Nanobody design against a VapC family toxin

The target was an archaeal VapC family toxin of a type II toxin-antitoxin system: MYFIDSSIFLELYLMQDKWEDCEVLFQKIADSKLTAACSDFLIYSSIIVMETRAKEIERIKKFLVMIENLGGLRIIRPGLEEWKNATKTMKEENLDFDDALVISCMKANNIRDLISFDRHFDKVKEIRRIEPRGVL

The starting nanobody, numbered sequentially rather than by an antibody scheme: QVQLQESGGGLVQPGGSLRLSCAASGSISSISGNGWYRQAPGKQRELVAAIMSLFGDYYADSVKGRFTISRDNAKNTVYLQMNSLKPEDTAVYYCTAYDARTLETYWGQGTQVTVSS

Predicted starting complex, target first:
Amino acid sequence: MYFIDSSIFLELYLMQDKWEDCEVLFQKIADSKLTAACSDFLIYSSIIVMETRAKEIERIKKFLVMIENLGGLRIIRPGLEEWKNATKTMKEENLDFDDALVISCMKANNIRDLISFDRHFDKVKEIRRIEPRGVL
Amino acid sequence: QVQLQESGGGLVQPGGSLRLSCAASGSISSISGNGWYRQAPGKQRELVAAIMSLFGDYYADSVKGRFTISRDNAKNTVYLQMNSLKPEDTAVYYCTAYDARTLETYWGQGTQVTVSS
């Protein structure tokens, strides 16, 4: 099982250099050919970025419809225990809170593999960061 | 291999219209995405429009409401309808096709669009 951070959602939505790789990745998750998890706060924070960059309400709706149709995606809702554990990770790994909360969510769910473009995670030895091509 | 051939470029006055075509041939059964990029002299190549399998079509802010991307699957051809053309649209336009099986992006040779009085 893989964990997906906001960098993957935003690569696709904002049409960054690797957007096609991300669309293939999400298609595999939609078809349940790959199982993945993300956190509700990553979906929320991604939408805030989308709204800030372009107020395209219909496109945000299509993004949410895509998320709903990802048959292989589990949405994790961290509680206060995961939030408190994230503060320890902020200190130990010198990460900001949202990155540390990703790590906290992964540990609480026994997930080691993170699909992300964010190289800040490379210093976290409990996890393995993989880009989309590494799982396609 | 996939081969892409653009056509329909040329010289046009400001406010005019052009329709670009991109015909695909070869091993096209696993093509999952199509796009149009442009590159003006001295500038980086930029994505102008894309057909997406999971979203609606994408348009760069600079072309929204003026350009329309479409695909005719029977002809294996992607179009870019460009209306209300401006001098700033002057560029070489490239079509692309993305092969989901090989993870390769194929590029056409480009077609020149010039918008000038």

All structures and outcomes here are computed predictions, untested by experiment.

Variant 1. The binder mutations were F55W, D57L and Y98W. In CDR2, F55 had nestled among target L12, Y13, R59, K62, F63 and M66, while D57 grazed target R59. In CDR3, Y98 had lain against target E20 and V24 and hydrogen-bonded to D21. The complex was predicted to form far less readily, so the starting design remained the running best. No reliable pose emerged; tryptophan may have been too bulky at either aromatic site.

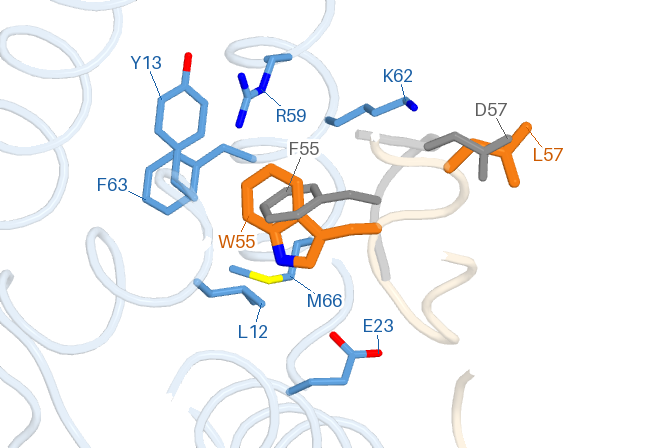
F55W and D57L near target L12, Y13, R59 and F63, with old side chains gray, new ones orange and target residues blue. Only one of the repeated predictions is pictured each time, with dashes for its possible hydrogen bonds; the text counts only contacts that most of the models share.

Variant 2. S32M, M52L and F55L were combined. S32, in CDR1, had only brushed target V24; M52, in CDR2, had touched target L12, M15 and W19; F55 had occupied its largely hydrophobic pocket. Predicted binding was judged better, and this became the running best. M32 reached target E23, V24 and Q27, L52 traded target L12 for E23, and L55 kept the pocket apart from K62. Binder S53 gained a hydrogen bond to target Q27, although binder L54 lost hold of target E23. Methionine's longer reach may have helped, but no mutation was tested alone.

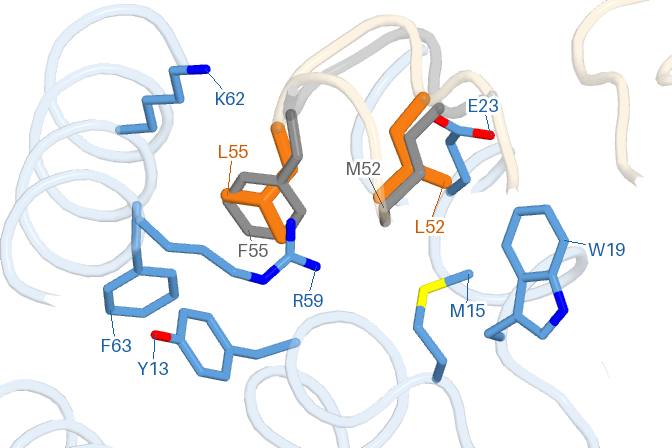
F55L and M52L with target Y13, M15, W19 and F63.

Variant 3. L52F, Y58F and Y98F came next. L52 had contacted target M15, W19 and E23, Y58 in CDR2 had rested on target M15, and Y98 had bonded to target D21. Under these mutations, predicted affinity moved sharply downward, and they were dropped. F58 and F98 kept their packing, though the D21 bond went with the hydroxyl. F52 merely skimmed target E23, suggesting that a rigid ring fitted poorly beside M15 and W19.

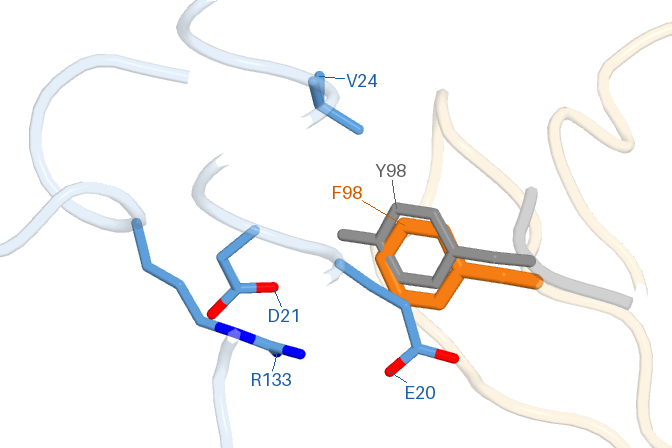
Y98F with target E20, D21, V24 and R133.

Variant 4. This variant carried L55R, G56F and Y98F. L55 had filled the pocket, neighbouring G56 had grazed target R59 and K62, and Y98 had touched target E20, D21 and V24. It was annotated as strongly affinity-lowering in the prediction and was discarded. The complex could not be modelled with confidence. Arginine plausibly suited neither the hydrophobic pocket nor its positive rim, and F56 may have added crowding.

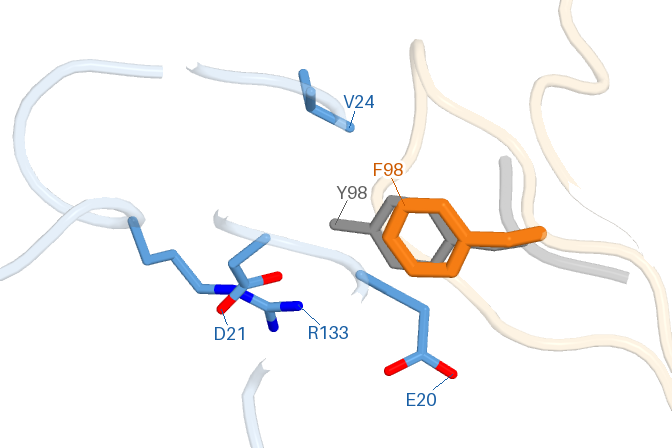
Y98F beside target E20, D21 and V24.

Variant 5. The mutations were L54I, Y58E and T105Y. L54, in CDR2, had leaned on target F26, Q27 and M66, Y58 on target M15, and T105, in CDR3, lightly on target E20. The complex was expected to form much less readily, leaving the running best unchanged. E58 made salt bridges with target R59 and K62, and Y105 hydrogen-bonded to target E20. However, I54 lost target Q27, position 58 left target M15, and binder L55 lost target F63. The new polar contacts apparently could not repay the lost packing.

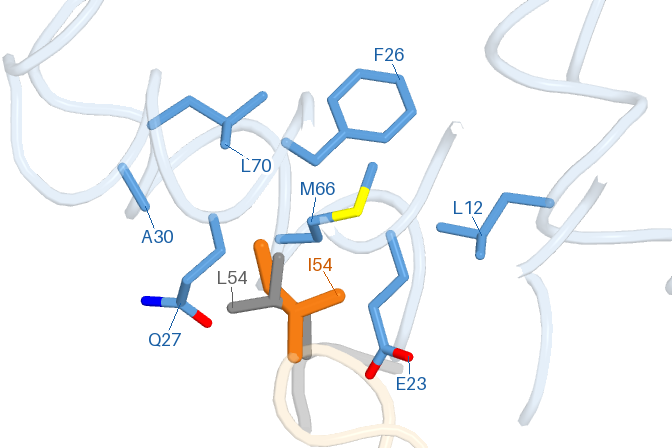
L54I with target F26, Q27 and M66.

Variant 6. L54F, Y58H, L103I and T105I were made together. L54, Y58 and T105 had the contacts just described, while L103, in CDR3, had touched target R133 and L136 and made a backbone hydrogen bond to R133. Predicted binding was judged far worse, and the set was rejected. F54 added target L12 and E23, and the other new residues kept their predecessors' contacts. Nearby, binder L55 shifted from target L12 to M15, and binder S53 lost its bond to target Q27. The ring may have displaced its neighbours, but the contacts did not explain so large a drop.

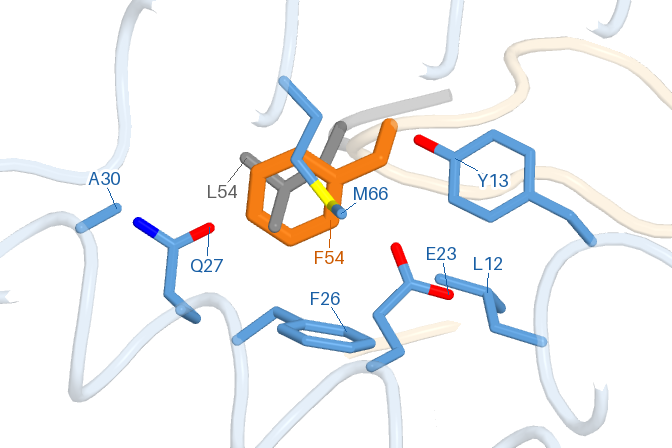
L54F with target L12, E23, F26, Q27 and M66.

Variant 7. L55K, G56E and D57E altered a stretch of CDR2. L55 had sat in the pocket, with G56 and D57 at its rim near target R59. Modelled affinity moved steeply downward, so none was kept. K55 found no stable partner, E56 of the binder only brushed target Y13 and K62, and binder L54 lost target F26 and Q27. A backbone bond from E57 to target K62 probably did little to offset an emptied pocket.

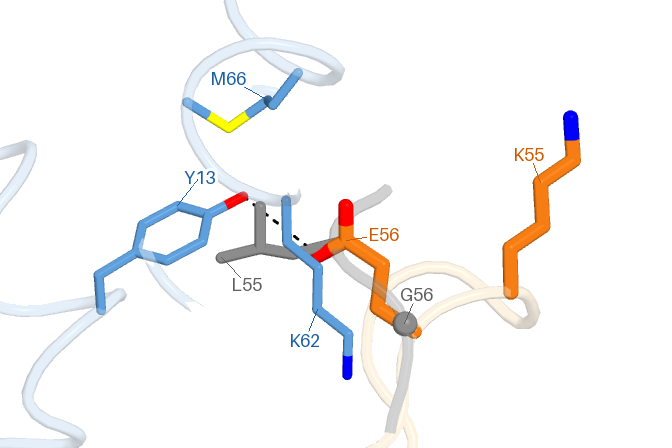
L55K and G56E with target Y13, K62 and M66, the old binder laid onto the new pose.

Variant 8. The mutations were M32K, L52I and L103E. M32 had covered target E23, V24 and Q27; L52, target M15, W19 and E23; and L103, target R133 and L136. The prediction marked this variant as strongly affinity-lowering, and it was set aside. E103 formed a salt bridge with target R133, but K32 made no lasting contact and I52 retained only target M15. Lost nonpolar coverage again seemed to outweigh a charge pair.

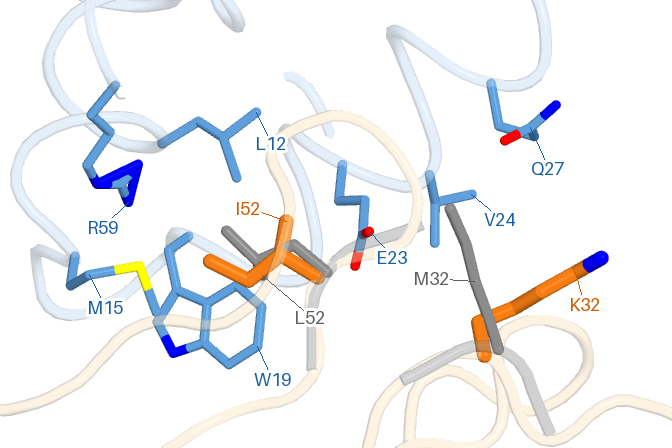
L52I and M32K with target M15, W19, E23, V24 and Q27.

Variant 9. S53D, Y58L and Y98M were introduced. S53, in CDR2, had hydrogen-bonded to target E23 and Q27, Y58 had touched target M15, and Y98 target E20, D21 and V24. The complex was predicted to form far less readily, and the running best stood. No trustworthy pose was obtained. Aspartate may have been repelled by target E23, though removing both aromatic rings could also have mattered.

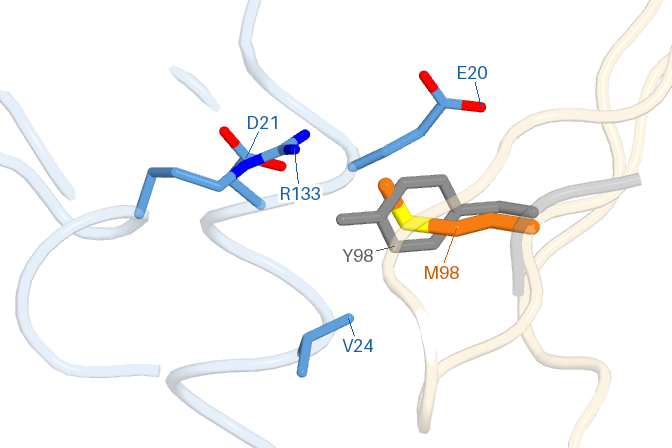
Y98M with target E20, D21 and V24.

Variant 10. This variant combined G33S, S53R, A100E and T105A. G33, in CDR1, had lacked a consistent contact, and S53 had bonded to target E23 and Q27. In CDR3, A100 had touched target V24 and T105 had grazed target E20. Computed binding was judged better, making this the running best. S33 met target W19, R53 kept only the backbone bond to target E23, E100 stayed on target V24, and A105 stood clear. Binder L54 regained its packing and backbone bond with target E23, and binder Y98 bonded to target R133. CDR2 may have been better seated, with arginine suiting the acidic surroundings, though no single mutation could be credited.

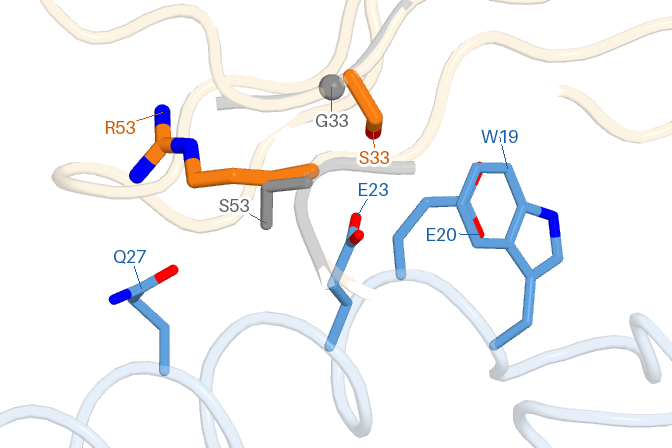
S53R and G33S with target W19, E20, E23 and Q27.

Variant 11. The mutations were S33A, L52M, R53M and L54R. S33 and L52 had flanked target W19, R53 and L54 had made backbone bonds to target E23, and L54 had also touched target F26, Q27 and M66. Predicted affinity fell a long way, and all were dropped. A33 and M53 preserved their contacts, and M52 resumed those of the starting design. R54 hydrogen-bonded to target Q27 but lost E23 and F26, while binder L55 lost target R59 and M66. A charge in this hydrophobic spot was the likeliest cause.

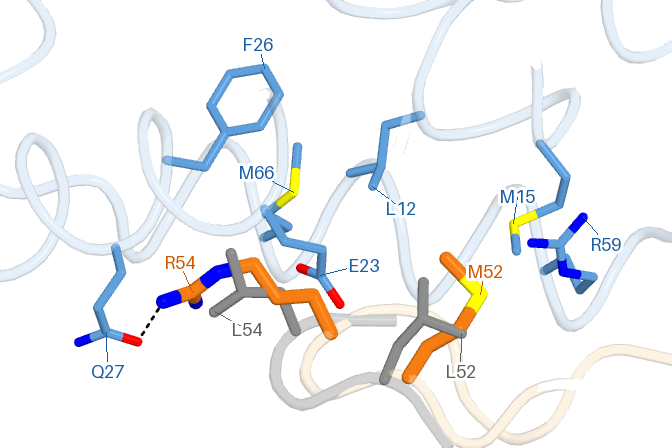
L54R and L52M with target L12, M15, E23, F26, Q27 and M66.

Variant 12. A50G, L52F, R53N and Y58W all lay in CDR2. A50 had touched target W19; L52, target M15, W19 and E23; R53, target E23; and Y58, by now, target M15 and R59. The variant was classed as strongly affinity-lowering in the model and went no further. G50 lost target W19, while the others kept their partners, F52 included this time. The missing methyl group or the larger rings may have hurt, but the contacts left the size of the loss unexplained.

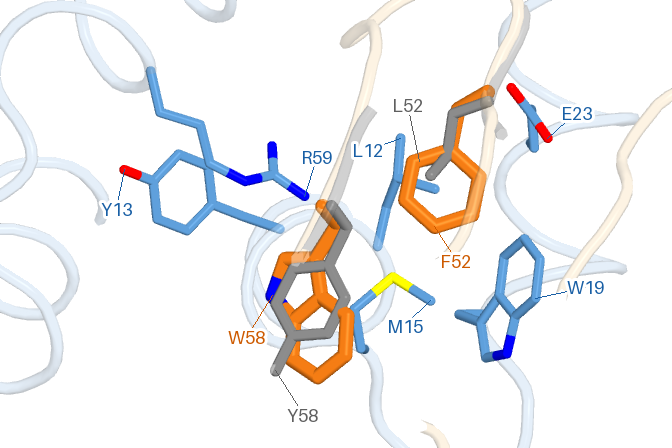
L52F and Y58W with target M15, W19, E23 and R59.

Variant 13. S33N, L52W and Y98E were tried. S33 and L52 had rested against target W19, and Y98 had covered target E20 and V24 while bonding to D21 and R133. The complex was expected to form much less readily, so the running best was retained. Its pose remained uncertain. Larger residues may have crowded target W19, and glutamate would have faced the like charges of target E20 and D21.

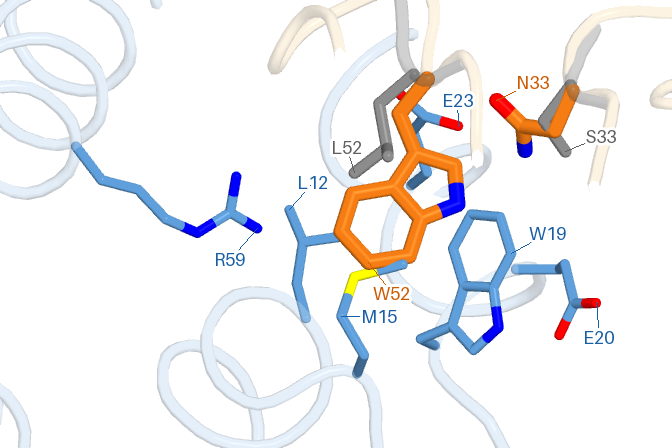
L52W and S33N with target M15, W19 and E23, the variant laid onto the earlier design's pose.

Variant 14. The mutations were L55V, Y58L and Y98Q. L55 had filled the pocket, Y58 had spanned target M15 and R59, and Y98 had lain over target E20 and V24. Predicted binding was judged far worse, and none was carried forward. V55 reached only target Y13, L58 only target M15, and Q98 only target E20. The smaller side chains probably left gaps that new hydrogen bonds elsewhere could not make up for.

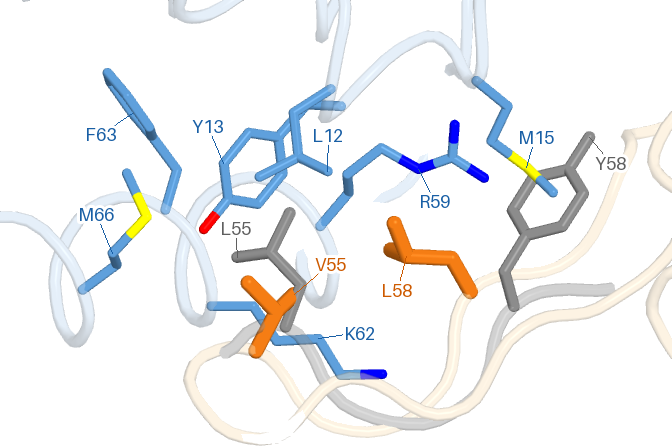
L55V and Y58L with target L12, Y13, M15, R59 and F63.

Variant 15. D57A, Y98F and E104I were combined. D57 had grazed target R59, Y98 had bonded to target D21 and R133, and E104, in CDR3, had no regular partner. Predicted affinity moved upward, and this became the running best. F98 gave up those bonds but stayed against target E20 and V24, A57 and I104 added no contacts, and binder R53 gained a hydrogen bond to target Q27. The hydroxyl was thus dispensable here, suggesting that the losses in variants 3 and 4 came from the accompanying mutations. Shedding negative charge near an acidic target patch may have helped.

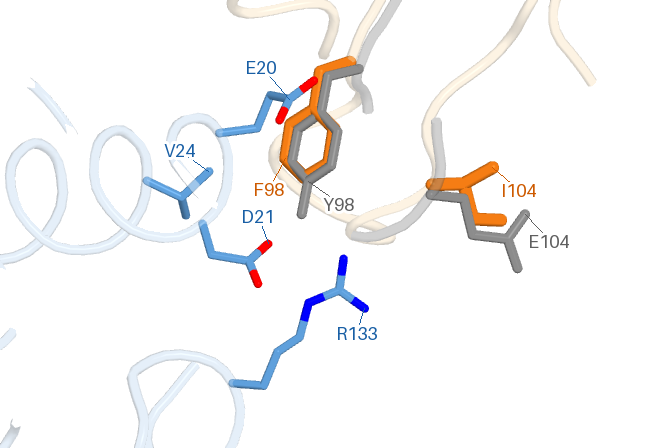
Y98F and E104I with target E20, D21, V24 and R133.

Variant 16. The mutations were L54I, E100Y and L103Q. L54 had engaged target E23, F26, Q27 and M66, E100 target V24, and L103 target V24, R133 and L136. The prediction labelled this variant strongly affinity-lowering, and it was rejected. I54 kept only target M66, Y100 moved to target Q27, and Q103 kept only target V24. Binder M32 also lost target E23 and V24. As in variant 5, isoleucine's branching close to the backbone seemed to shorten its reach, here alongside a looser CDR3.

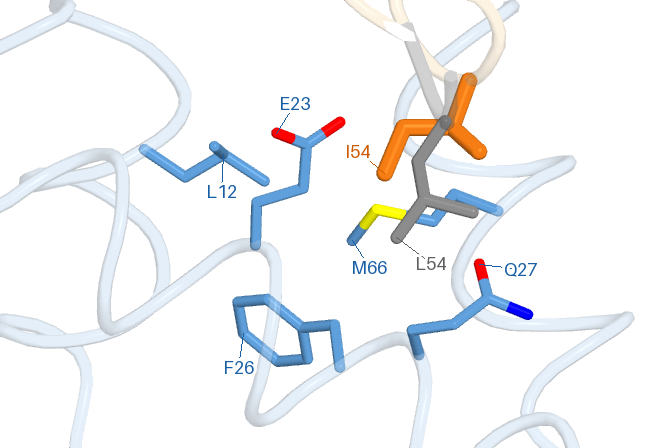
L54I with target E23, F26, Q27 and M66.

The overall best was variant 15, carrying S32M, G33S, M52L, S53R, F55L, D57A, Y98F, A100E, E104I and T105A. It had a confidently modelled interface and was predicted to bind far better than the starting design.

Its sequence: QVQLQESGGGLVQPGGSLRLSCAASGSISSIMSNGWYRQAPGKQRELVAAILRLLGAYYADSVKGRFTISRDNAKNTVYLQMNSLKPEDTAVYYCTAFDERTLIAYWGQGTQVTVSS

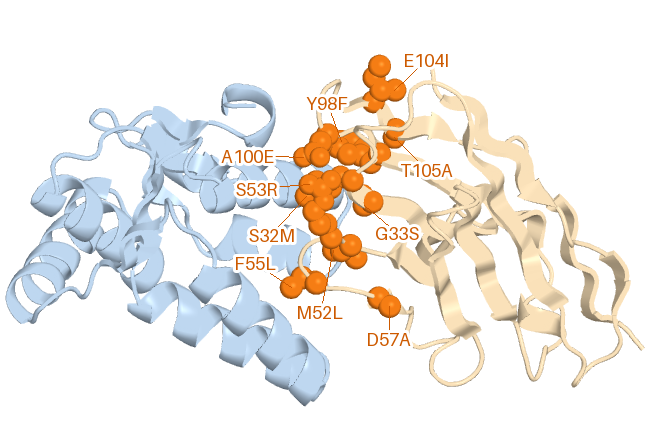
The whole final complex, target pale blue and binder pale orange, with side chains that differ from the start as orange spheres.

Because mutations always came in groups, the preference at each position remained an inference. The predictions favored an interface centred on CDR2, with leucine at binder 52 against target M15 and W19, at 54 against target F26 and M66, and at 55 among target L12, F63 and M66. Backbone hydrogen bonds from binder 53 and 54 held target E23, with serine or arginine accepted at 53. Around this core they favored methionine at binder 32 and an aromatic ring at 98 over target V24, small residues at 33 and 50 beside target W19, tyrosine at 58 on target M15, and leucine at 103 against target R133 and L136.

The predictions disfavored sets that put larger rings or β-branched residues at binder 52, 54 or 55, charges at 54 or 55, or acids at 53 or 98 facing the target's acidic patch. Above all, they favored keeping close hydrophobic packing over trading it for salt bridges or hydrogen bonds.